The target is a C2 domain-containing protein from Marchantiales.

Target sequence: MVAETFDHLREMKPKMRAGELIIRLKRARHIKGHEFMCFGKANVFALLTIGGEKRKSKVITNGGTNPVFEEQLSFKIAEHVQFSLYSVMYLHLYDHDLRKDKLRGTVKIEVADLLQANQNDVPIQMFQVMHKDKPRGTVELGLTFIPSNRKAGALIKSP

Starting nanobody, numbered sequentially along the chain: QVQLQESGGGLVQPGGSLRLSCAASGSISSIDAMGWYRQPPGKQREWVATILSDGIIGYADSVKGRFAISRDNAKNTVYLQMNDLKPEDTAVYYCNANRRLRFSWGQGTQVTVSS

Predicted structure:
């Protein structure tokens, strides 16, 4: 069927723009952490992944259930990366432990439209954290994509 | 696409209250979040409040305890009740809707909290 084939071809090969994906990670709230001491708060960090690449935030000492990061992280996106591998970014919140870090929750962020389309900036926005299919708090972050064929730092203004 | 219409702005004394409304129309069934942003004079647009599709609510620290976001699903309308208004709340307030990081914006409504 011609219409089905045409839609299939459109979906198989959307082209990702080369550039820099910048994440402005502000904070998380109401993340159930685990205390390692009687009166202490968990040490918390975020692990961001896209397309097999990883970036780790600083560890927030005594961050507990409401860690404040105020940190910028970034990924370089190469030209011709596969859409399916770069369509979703994950942010995982961990309790930092010397023996083994413990996952407290995950944010799934669909970034394909940001990387393909003319939209280059996502203002600070609240995202839901999930753990074992249940809501477990929120994260506040923004995203900026700077295509490689533009001057560094140039952003399209929002209305 | 989603079309957004704000209303309810105006001039108010410090300590007063206003209620902003944002009516959504168009392709509204897939919205992940609705919320409010504001742009104070000479400053960049800043986040104010968000309500997620499952009802989870968040506020910027500067408005927490004074502002309340709510939603009427029957009317496809989101509200921002603003109490104890201060001169620093003076701004153009923008409603937004977010689907998979695609933002739809209203035209904005002016809120002025005068001396």
């Amino acid at each position: 069927m011609v219409a089905e084939t045409f839609d299939h071809l459109r979906e198989m090969k959307p082209k990702m723009r080369a550039g820099e994906l910048i994440i402005r990670l502000k904070r998380a709230r109401h993340i159930k952490g685990h205390e390692f001491m009687c009166f202490g708060k968990a040490n918390v960090f975020a692990l961001l992944t896209i397309g097999g690449e990883k970036r780790k935030s600083k560890v927030i000492t005594n961050g507990g259930t409401n860690p404040v990061f105020e940190e910028q992280l970034s990924f370089k996106i190469a030209e011709h990366v596969q859409f399916s591998l770069y369509s979703v970014m994950y942010l995982h919140l961990y309790d930092h432990d010397l023996r083994k870090d413990k996952l407290r929750g995950t944010v799934k962020i669909e970034v394909a439209d940001l990387l393909q389309a003319n939209q280059n900036d996502v203002p600070i926005q609240m995202f839901q954290v999930m753990h074992k299919d249940k809501p477990r708090g929120t994260v506040e972050l923004g995203l900026t994509f700077i295509p490689s064929n533009r001057k560094a730092g140039a952003l399209i203004k929002s209305p | 696409q989603v079309q957004l219409q704000e209303s309810g702005g105006g001039l108010v004394q410090p300590g007063g209250s206003l209620r902003l409304s944002c009516a959504a129309s168009g392709s509204i069934s897939s919205i992940d979040a609705m919320g409010w942003y504001r742009q104070p004079p000479g400053k960049q647009r800043e986040w104010v409040a968000t309500i997620l599709s499952d009802g989870i609510i968040g506020y910027a620290d500067s408005v927490k305890g004074r502002f309340a976001i709510s939603r009427d699903n029957a009317k496809n309308t989101v509200y921002l009740q603003m109490n104890d208004l201060k001169p620093e709340d003076t701004a153009v307030y923008y409603c937004n809707a977010n689907r998979r990081l695609r933002f739809s914006w209203g035209q904005g409504t002016q809120v002025t909290v005068s001396s």

All structures and changes in binding described here are computed predictions, not laboratory measurements.

The first step is A33L, in the binder's CDR1, where Ala33 only grazes the target's Gln125. The variant is predicted to be strongly affinity-lowering. With leucine here, the nanobody can no longer be placed on the target with confidence, so there are no new contacts to inspect. The likely trouble is that a branched side chain needs more room than this spot offers. The starting design remains the reference, the best design so far and the one on which the next mutation is made.

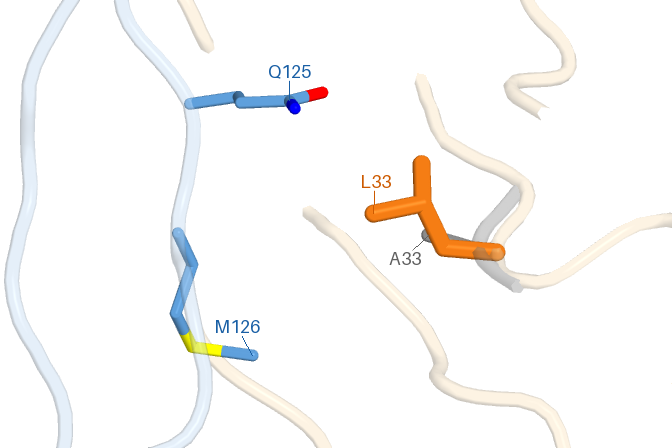
Close-up of A33L, with the old side chain in gray, the new one in orange and the target's Gln125 and Met126 in blue. Throughout, dashed lines are the polar contacts of just the one model drawn; only those that persist from model to model count as bonds in the text.

Next comes L52Q in CDR2, where the binder's Leu52 rests against the target's Met126 and Gln128. The mutation greatly weakens predicted binding, and no reliable binding mode emerges. Glutamine is close to leucine in bulk, which suggests that the cost comes from putting a polar amide against the methionine.

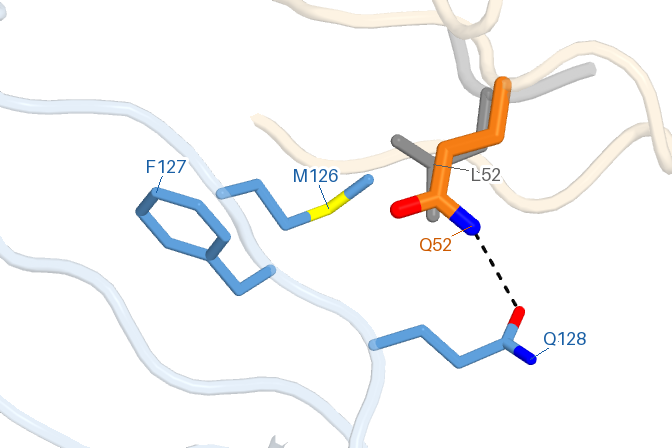
L52Q beside the target's Met126, Phe127 and Gln128.

F103I changes a CDR3 residue whose ring lies on the target's Val122, Pro123 and Gln125. As modelled, it makes the binder stickier toward the target, and it becomes the reference. Ile103 keeps the valine and proline contacts and adds a backbone hydrogen bond to the target's Gln119. Elsewhere in the binder, Asn96 gains a hydrogen bond to target Gln125 and Leu101 reaches target Leu114 and Leu143, although Arg100 loses its salt bridge to target Glu110. Removing the ring may let the loop settle more closely.

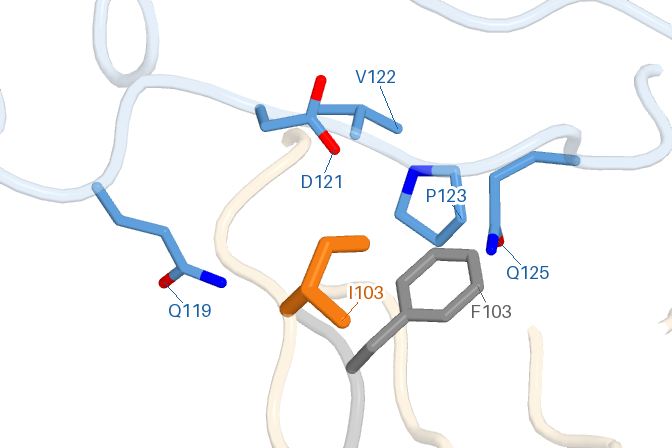
F103I with target residues Gln119, Val122, Pro123 and Gln125.

I103V trims one carbon from that isoleucine, which touches the target's Gln119, Val122 and Pro123. The prediction places it far below the reference. Val103 holds on to Val122 alone. The binder's Leu101 picks up a backbone hydrogen bond to target Gln119, but its Tyr37 and Asn96 both lose their bonds to target Gln125. Valine seems too short to span the patch, and isoleucine stays.

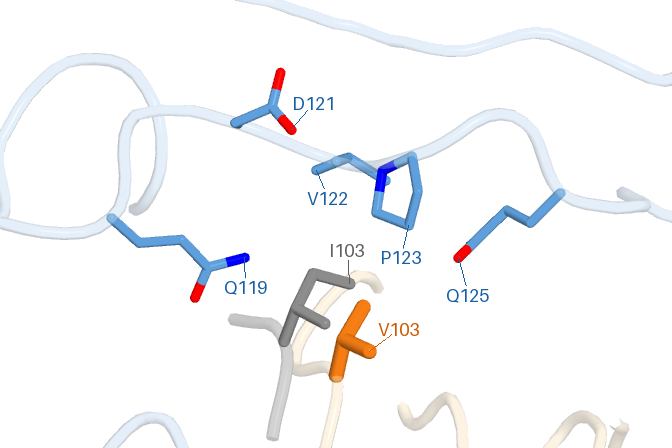
I103V against the target's Gln119, Val122, Pro123 and Gln125.

One residue back along CDR3, R102N replaces an arginine that lies against the target's Asp113 and forms a salt bridge with it. This variant is computed to be affinity-lowering. Asn102 manages only a glancing contact with target Gln119, presumably because it has neither the reach nor the positive charge to engage the aspartate.

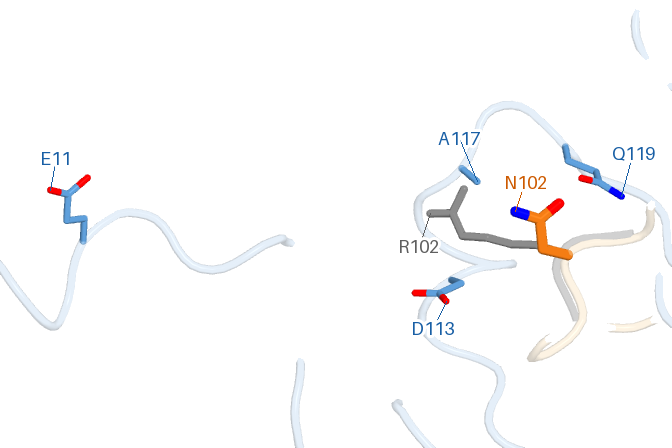
R102N with the target's Asp113, Ala117 and Gln119.

G58N adds a side chain in CDR2, where the binder's Gly58 just brushes the target's Met126. It is expected to weaken binding severely, and the variant has no dependable placement on the target. There may be no space for a side chain so near the methionine, or the backbone may need glycine's flexibility.

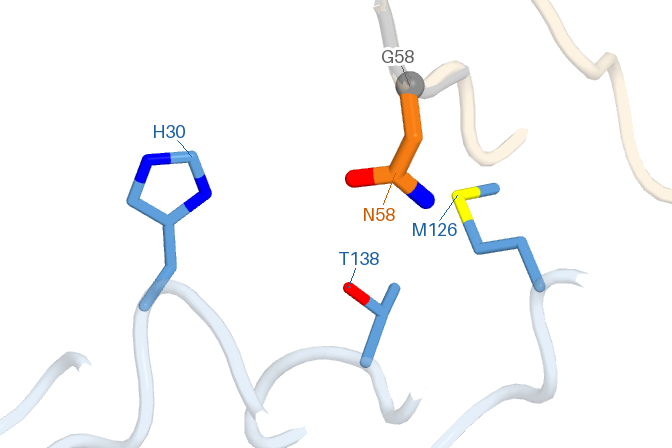
G58N laid onto the earlier design's pose, with the target's His30, Met126 and Thr138.

I31F alters a CDR1 residue that has no persistent contact with the target. In the prediction it renders the binder stickier, so the reference now carries I31F/F103I. Phe31 makes no lasting contact either, and the interface therefore does not explain the gain. An indirect effect on the shape of the loop is possible.

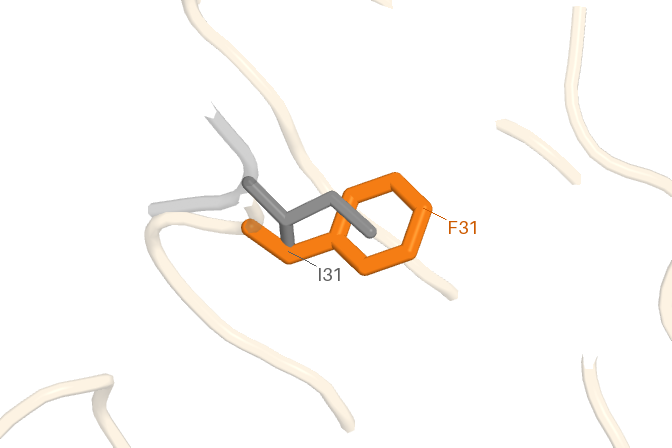
Close-up of I31F, with no target residue near enough to be drawn.

Back in CDR2, I56F puts a ring in place of an isoleucine that leans on the target's Gln128. Its computed binding falls far below that of the reference. Phe56 lies on target Met126 and Thr138 instead, and the binder's Asn98 stops packing against target Gln125. The larger side chain apparently cannot use the isoleucine's site, and its new one is a poor substitute.

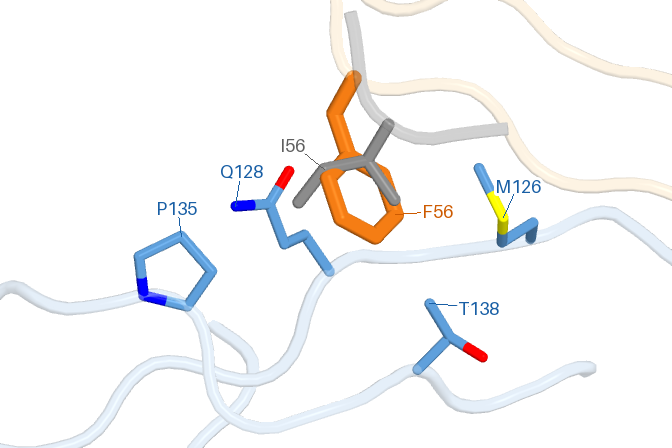
I56F among the target's Met126, Gln128, Pro135 and Thr138.

L52F returns to the binder leucine that sits on the target's Met126 and Gln128. The variant is predicted to lower affinity. Phe52 keeps both partners and adds target Phe127 and Thr138. However, the binder's Asp61 loses its salt bridge to target Arg27, and its Asn98 loses both the hydrogen bond and the packing with target Gln125. The ring probably wins local contact by shifting the rest of the nanobody out of position.

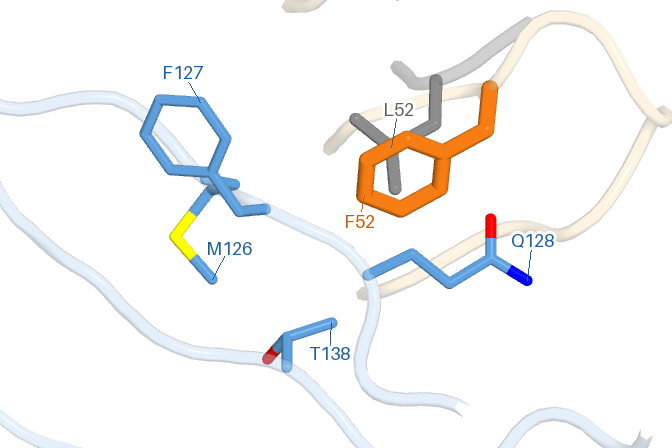
L52F next to target residues Met126, Phe127, Gln128 and Thr138.

N98K changes that CDR3 asparagine itself, which in the reference lies against the target's Gln125 and hydrogen-bonds to it. Modelled binding weakens sharply, leaving no trustworthy arrangement of the complex. A short, neutral amide can both donate and accept hydrogen bonds with glutamine, whereas lysine likely brings too much length and an unpaired charge.

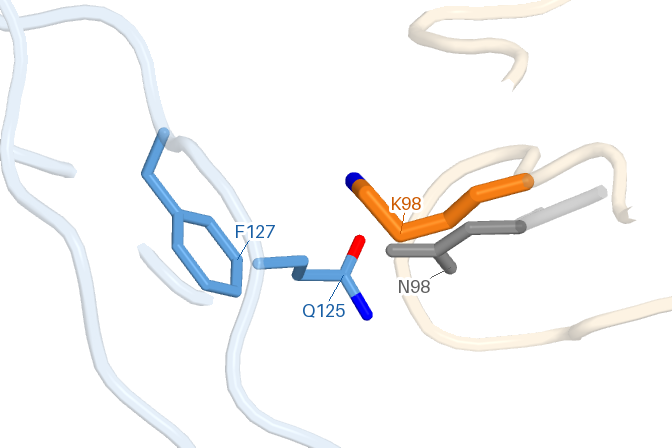
N98K near the target's Gln125 and Phe127.

The next step is I103Y. In the present reference, the binder's Ile103 nestles against the target's Gln119 and Val122. Tyrosine is predicted to make the binder much less sticky. Tyr103 itself is well connected, covering target Val122, Pro123 and Gln125, with a hydrogen bond to that glutamine and a backbone one to target Gln119. But the binder's Leu101 comes away from target Leu114 and Leu143, and its Asn98 no longer packs against target Gln125. A ring here seems to keep its neighbours from seating well.

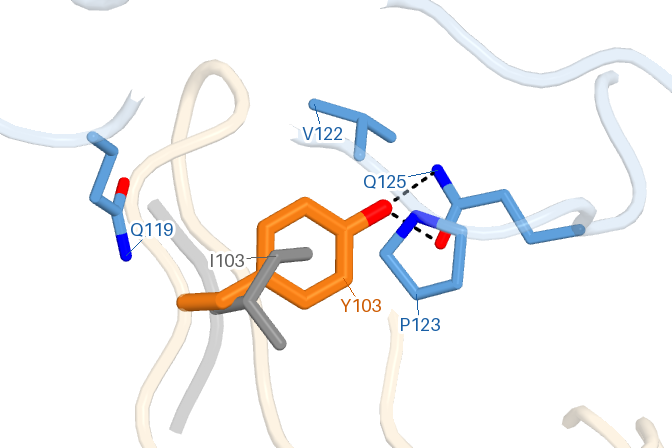
I103Y with the target's Gln119, Val122, Pro123 and Gln125.

L52N puts a small amide where the binder's Leu52 meets target Met126 and Gln128. The calculation ranks it far below the reference, and the variant finds no convincing docked position. Taken with glutamine and phenylalanine, this suggests that the site needs a side chain that is both nonpolar and moderate in size.

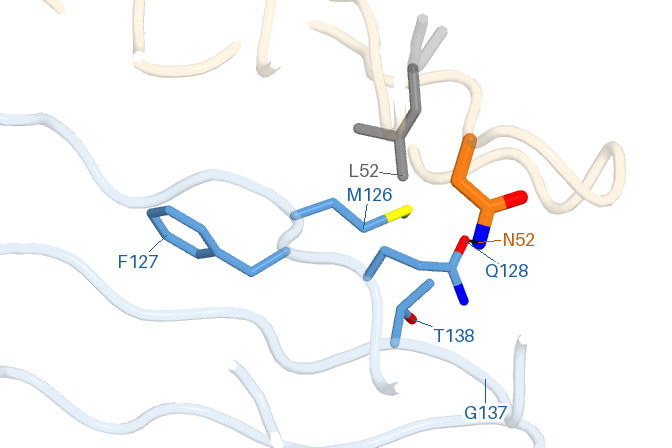
L52N alongside the target's Met126, Phe127, Gln128 and Thr138.

I103L swaps the binder's isoleucine, still against target Gln119 and Val122, for its isomer. This variant is predicted to be affinity-enhancing and becomes the reference, with Phe31 retained. Leu103 sits on target Val122 and Pro123. The only other change is that the binder's Lys64 comes near the target's Arg29, a pairing of like charges that is unlikely to help. Leucine branches one carbon farther from the backbone, which may let it cover the valine and proline without the bulk of a ring.

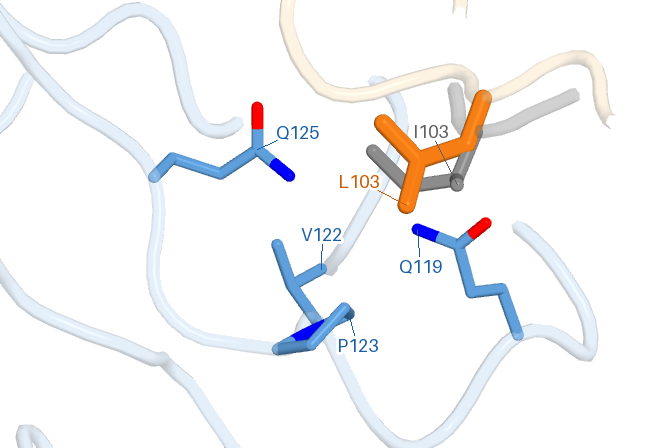
I103L beside target residues Gln119, Val122, Pro123 and Gln125.

I57T makes a CDR2 residue smaller and more polar, at a position where isoleucine only skims the target's Met126. It leaves predicted binding about unchanged and is not carried forward. Thr57 touches the methionine just as lightly, so this side chain probably contributes little to the interface.

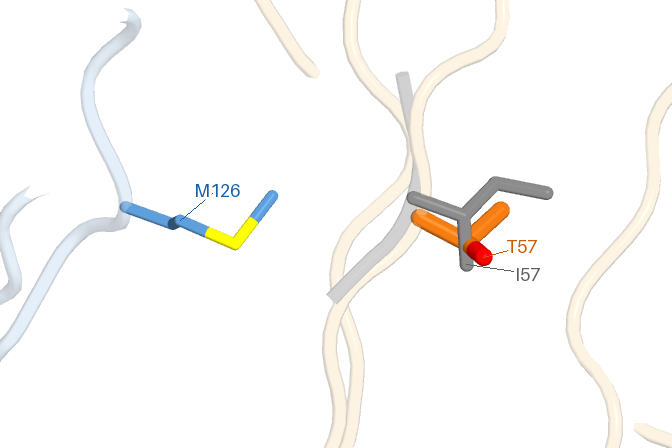
I57T with the target's Met126.

M34V shortens a CDR1 methionine that has no regular contact with the target. As modelled, the binder is not appreciably more or less sticky, and the reference keeps Met34. Val34 also makes no consistent contact, which fits a position with little direct part in binding.

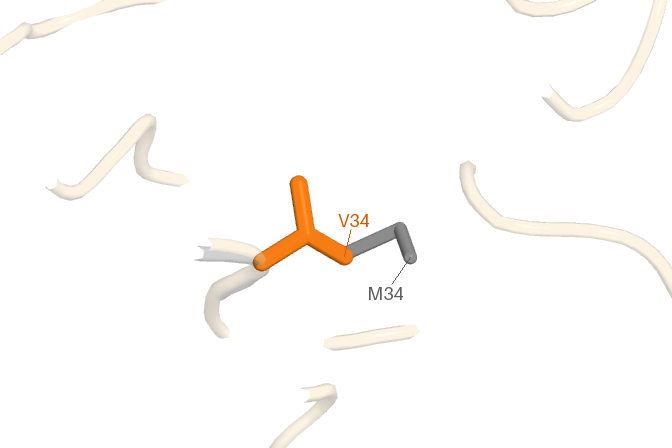
Close-up of M34V, with no target residue within drawing range.

L103F puts the original phenylalanine in place of the leucine lying on target Val122 and Pro123, this time with the binder's Phe31 present. Its predicted binding lands far below the reference. The ring touches both of those target residues as well as Gln119 and Gln125. Meanwhile the binder's Tyr37 loses its hydrogen bond to target Gln125, and its Leu101 loses target Val111 and Leu143. As with tyrosine, an aromatic residue appears to gain its contacts at the expense of Leu101.

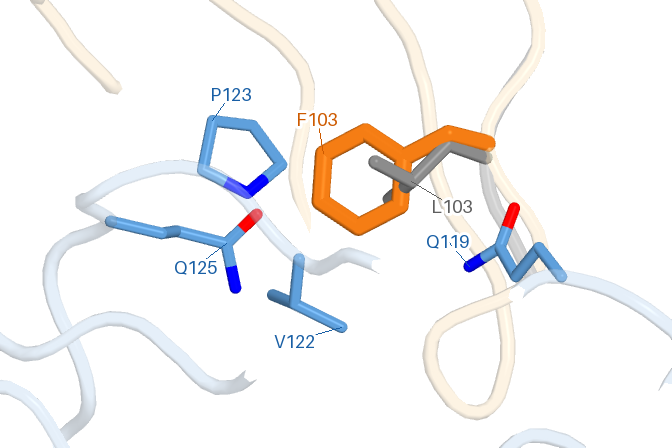
L103F against the target's Gln119, Val122, Pro123 and Gln125.

L101K changes that CDR3 leucine, which is tucked among the target's Val111, Val122, Phe127 and Leu143 and makes a backbone hydrogen bond to its Gln119. The variant is computed to be strongly affinity-lowering, and the complex loses any well-defined arrangement. The surrounding side chains are hydrophobic, so the probable cause is the cost of burying a charge among them.

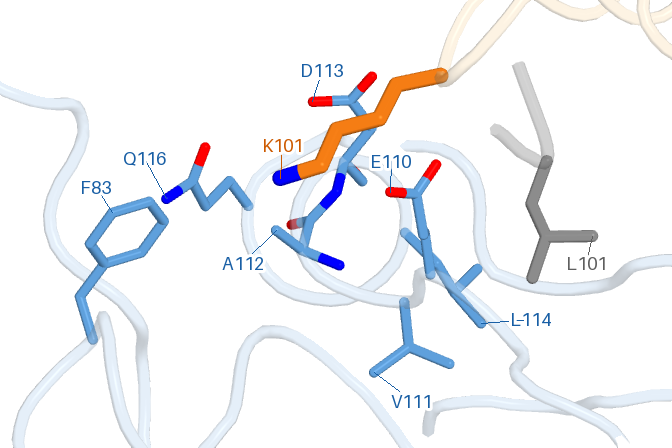
L101K laid onto the earlier design's pose, with target residues including Glu110, Val111, Asp113 and Leu114.

The best design overall is therefore I31F/F103L, which is predicted to bind far better than the starting nanobody and has a confidently modelled interface.

Final sequence: QVQLQESGGGLVQPGGSLRLSCAASGSISSFDAMGWYRQPPGKQREWVATILSDGIIGYADSVKGRFAISRDNAKNTVYLQMNDLKPEDTAVYYCNANRRLRLSWGQGTQVTVSS

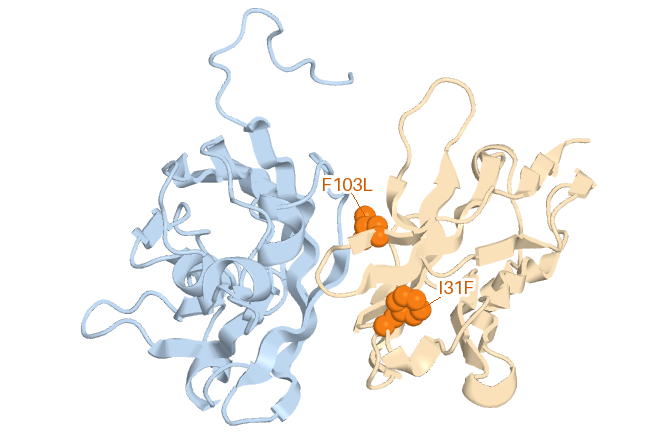
The whole final complex, with the target in pale blue, the binder in pale orange and the side chains changed by I31F/F103L as orange spheres.

For this target, the predictions favor medium-sized aliphatic side chains at the nonpolar contacts. In CDR3, that means Leu101 among the target's Val111, Val122, Phe127 and Leu143, and Leu103 on its Val122 and Pro123, with isoleucine second best at 103. In CDR2, it means Leu52 on the target's Met126 and Gln128, and Ile56 on its Gln128 and Pro135.

Around these, the predictions favor matched polar partners, with the binder's Asn98 bonded to target Gln125 and its Arg102 paired with target Asp113. The final model also has hydrogen bonds from binder Tyr37 to target Ile124 and Gln125 and from binder Asp54 to target Gln128, plus salt bridges from binder Asp61 to target Arg27 and Arg29 and from binder Arg100 to target Glu110, though no step tests these directly. Phenylalanine is preferred to isoleucine at binder position 31 for reasons the contacts leave open, while positions 34 and 57 tolerate the mutations tried.

The changes to avoid in the binder, by these predictions, are aromatic rings at 52, 56 and 103, amides at 52, lysine at 98 or 101, shorter side chains such as asparagine at 102 or valine at 103, and added bulk at Ala33 or Gly58. The rings at 52 and 103 touch more of the target yet fare worse than leucine, so a side chain is best judged by what happens across the whole interface.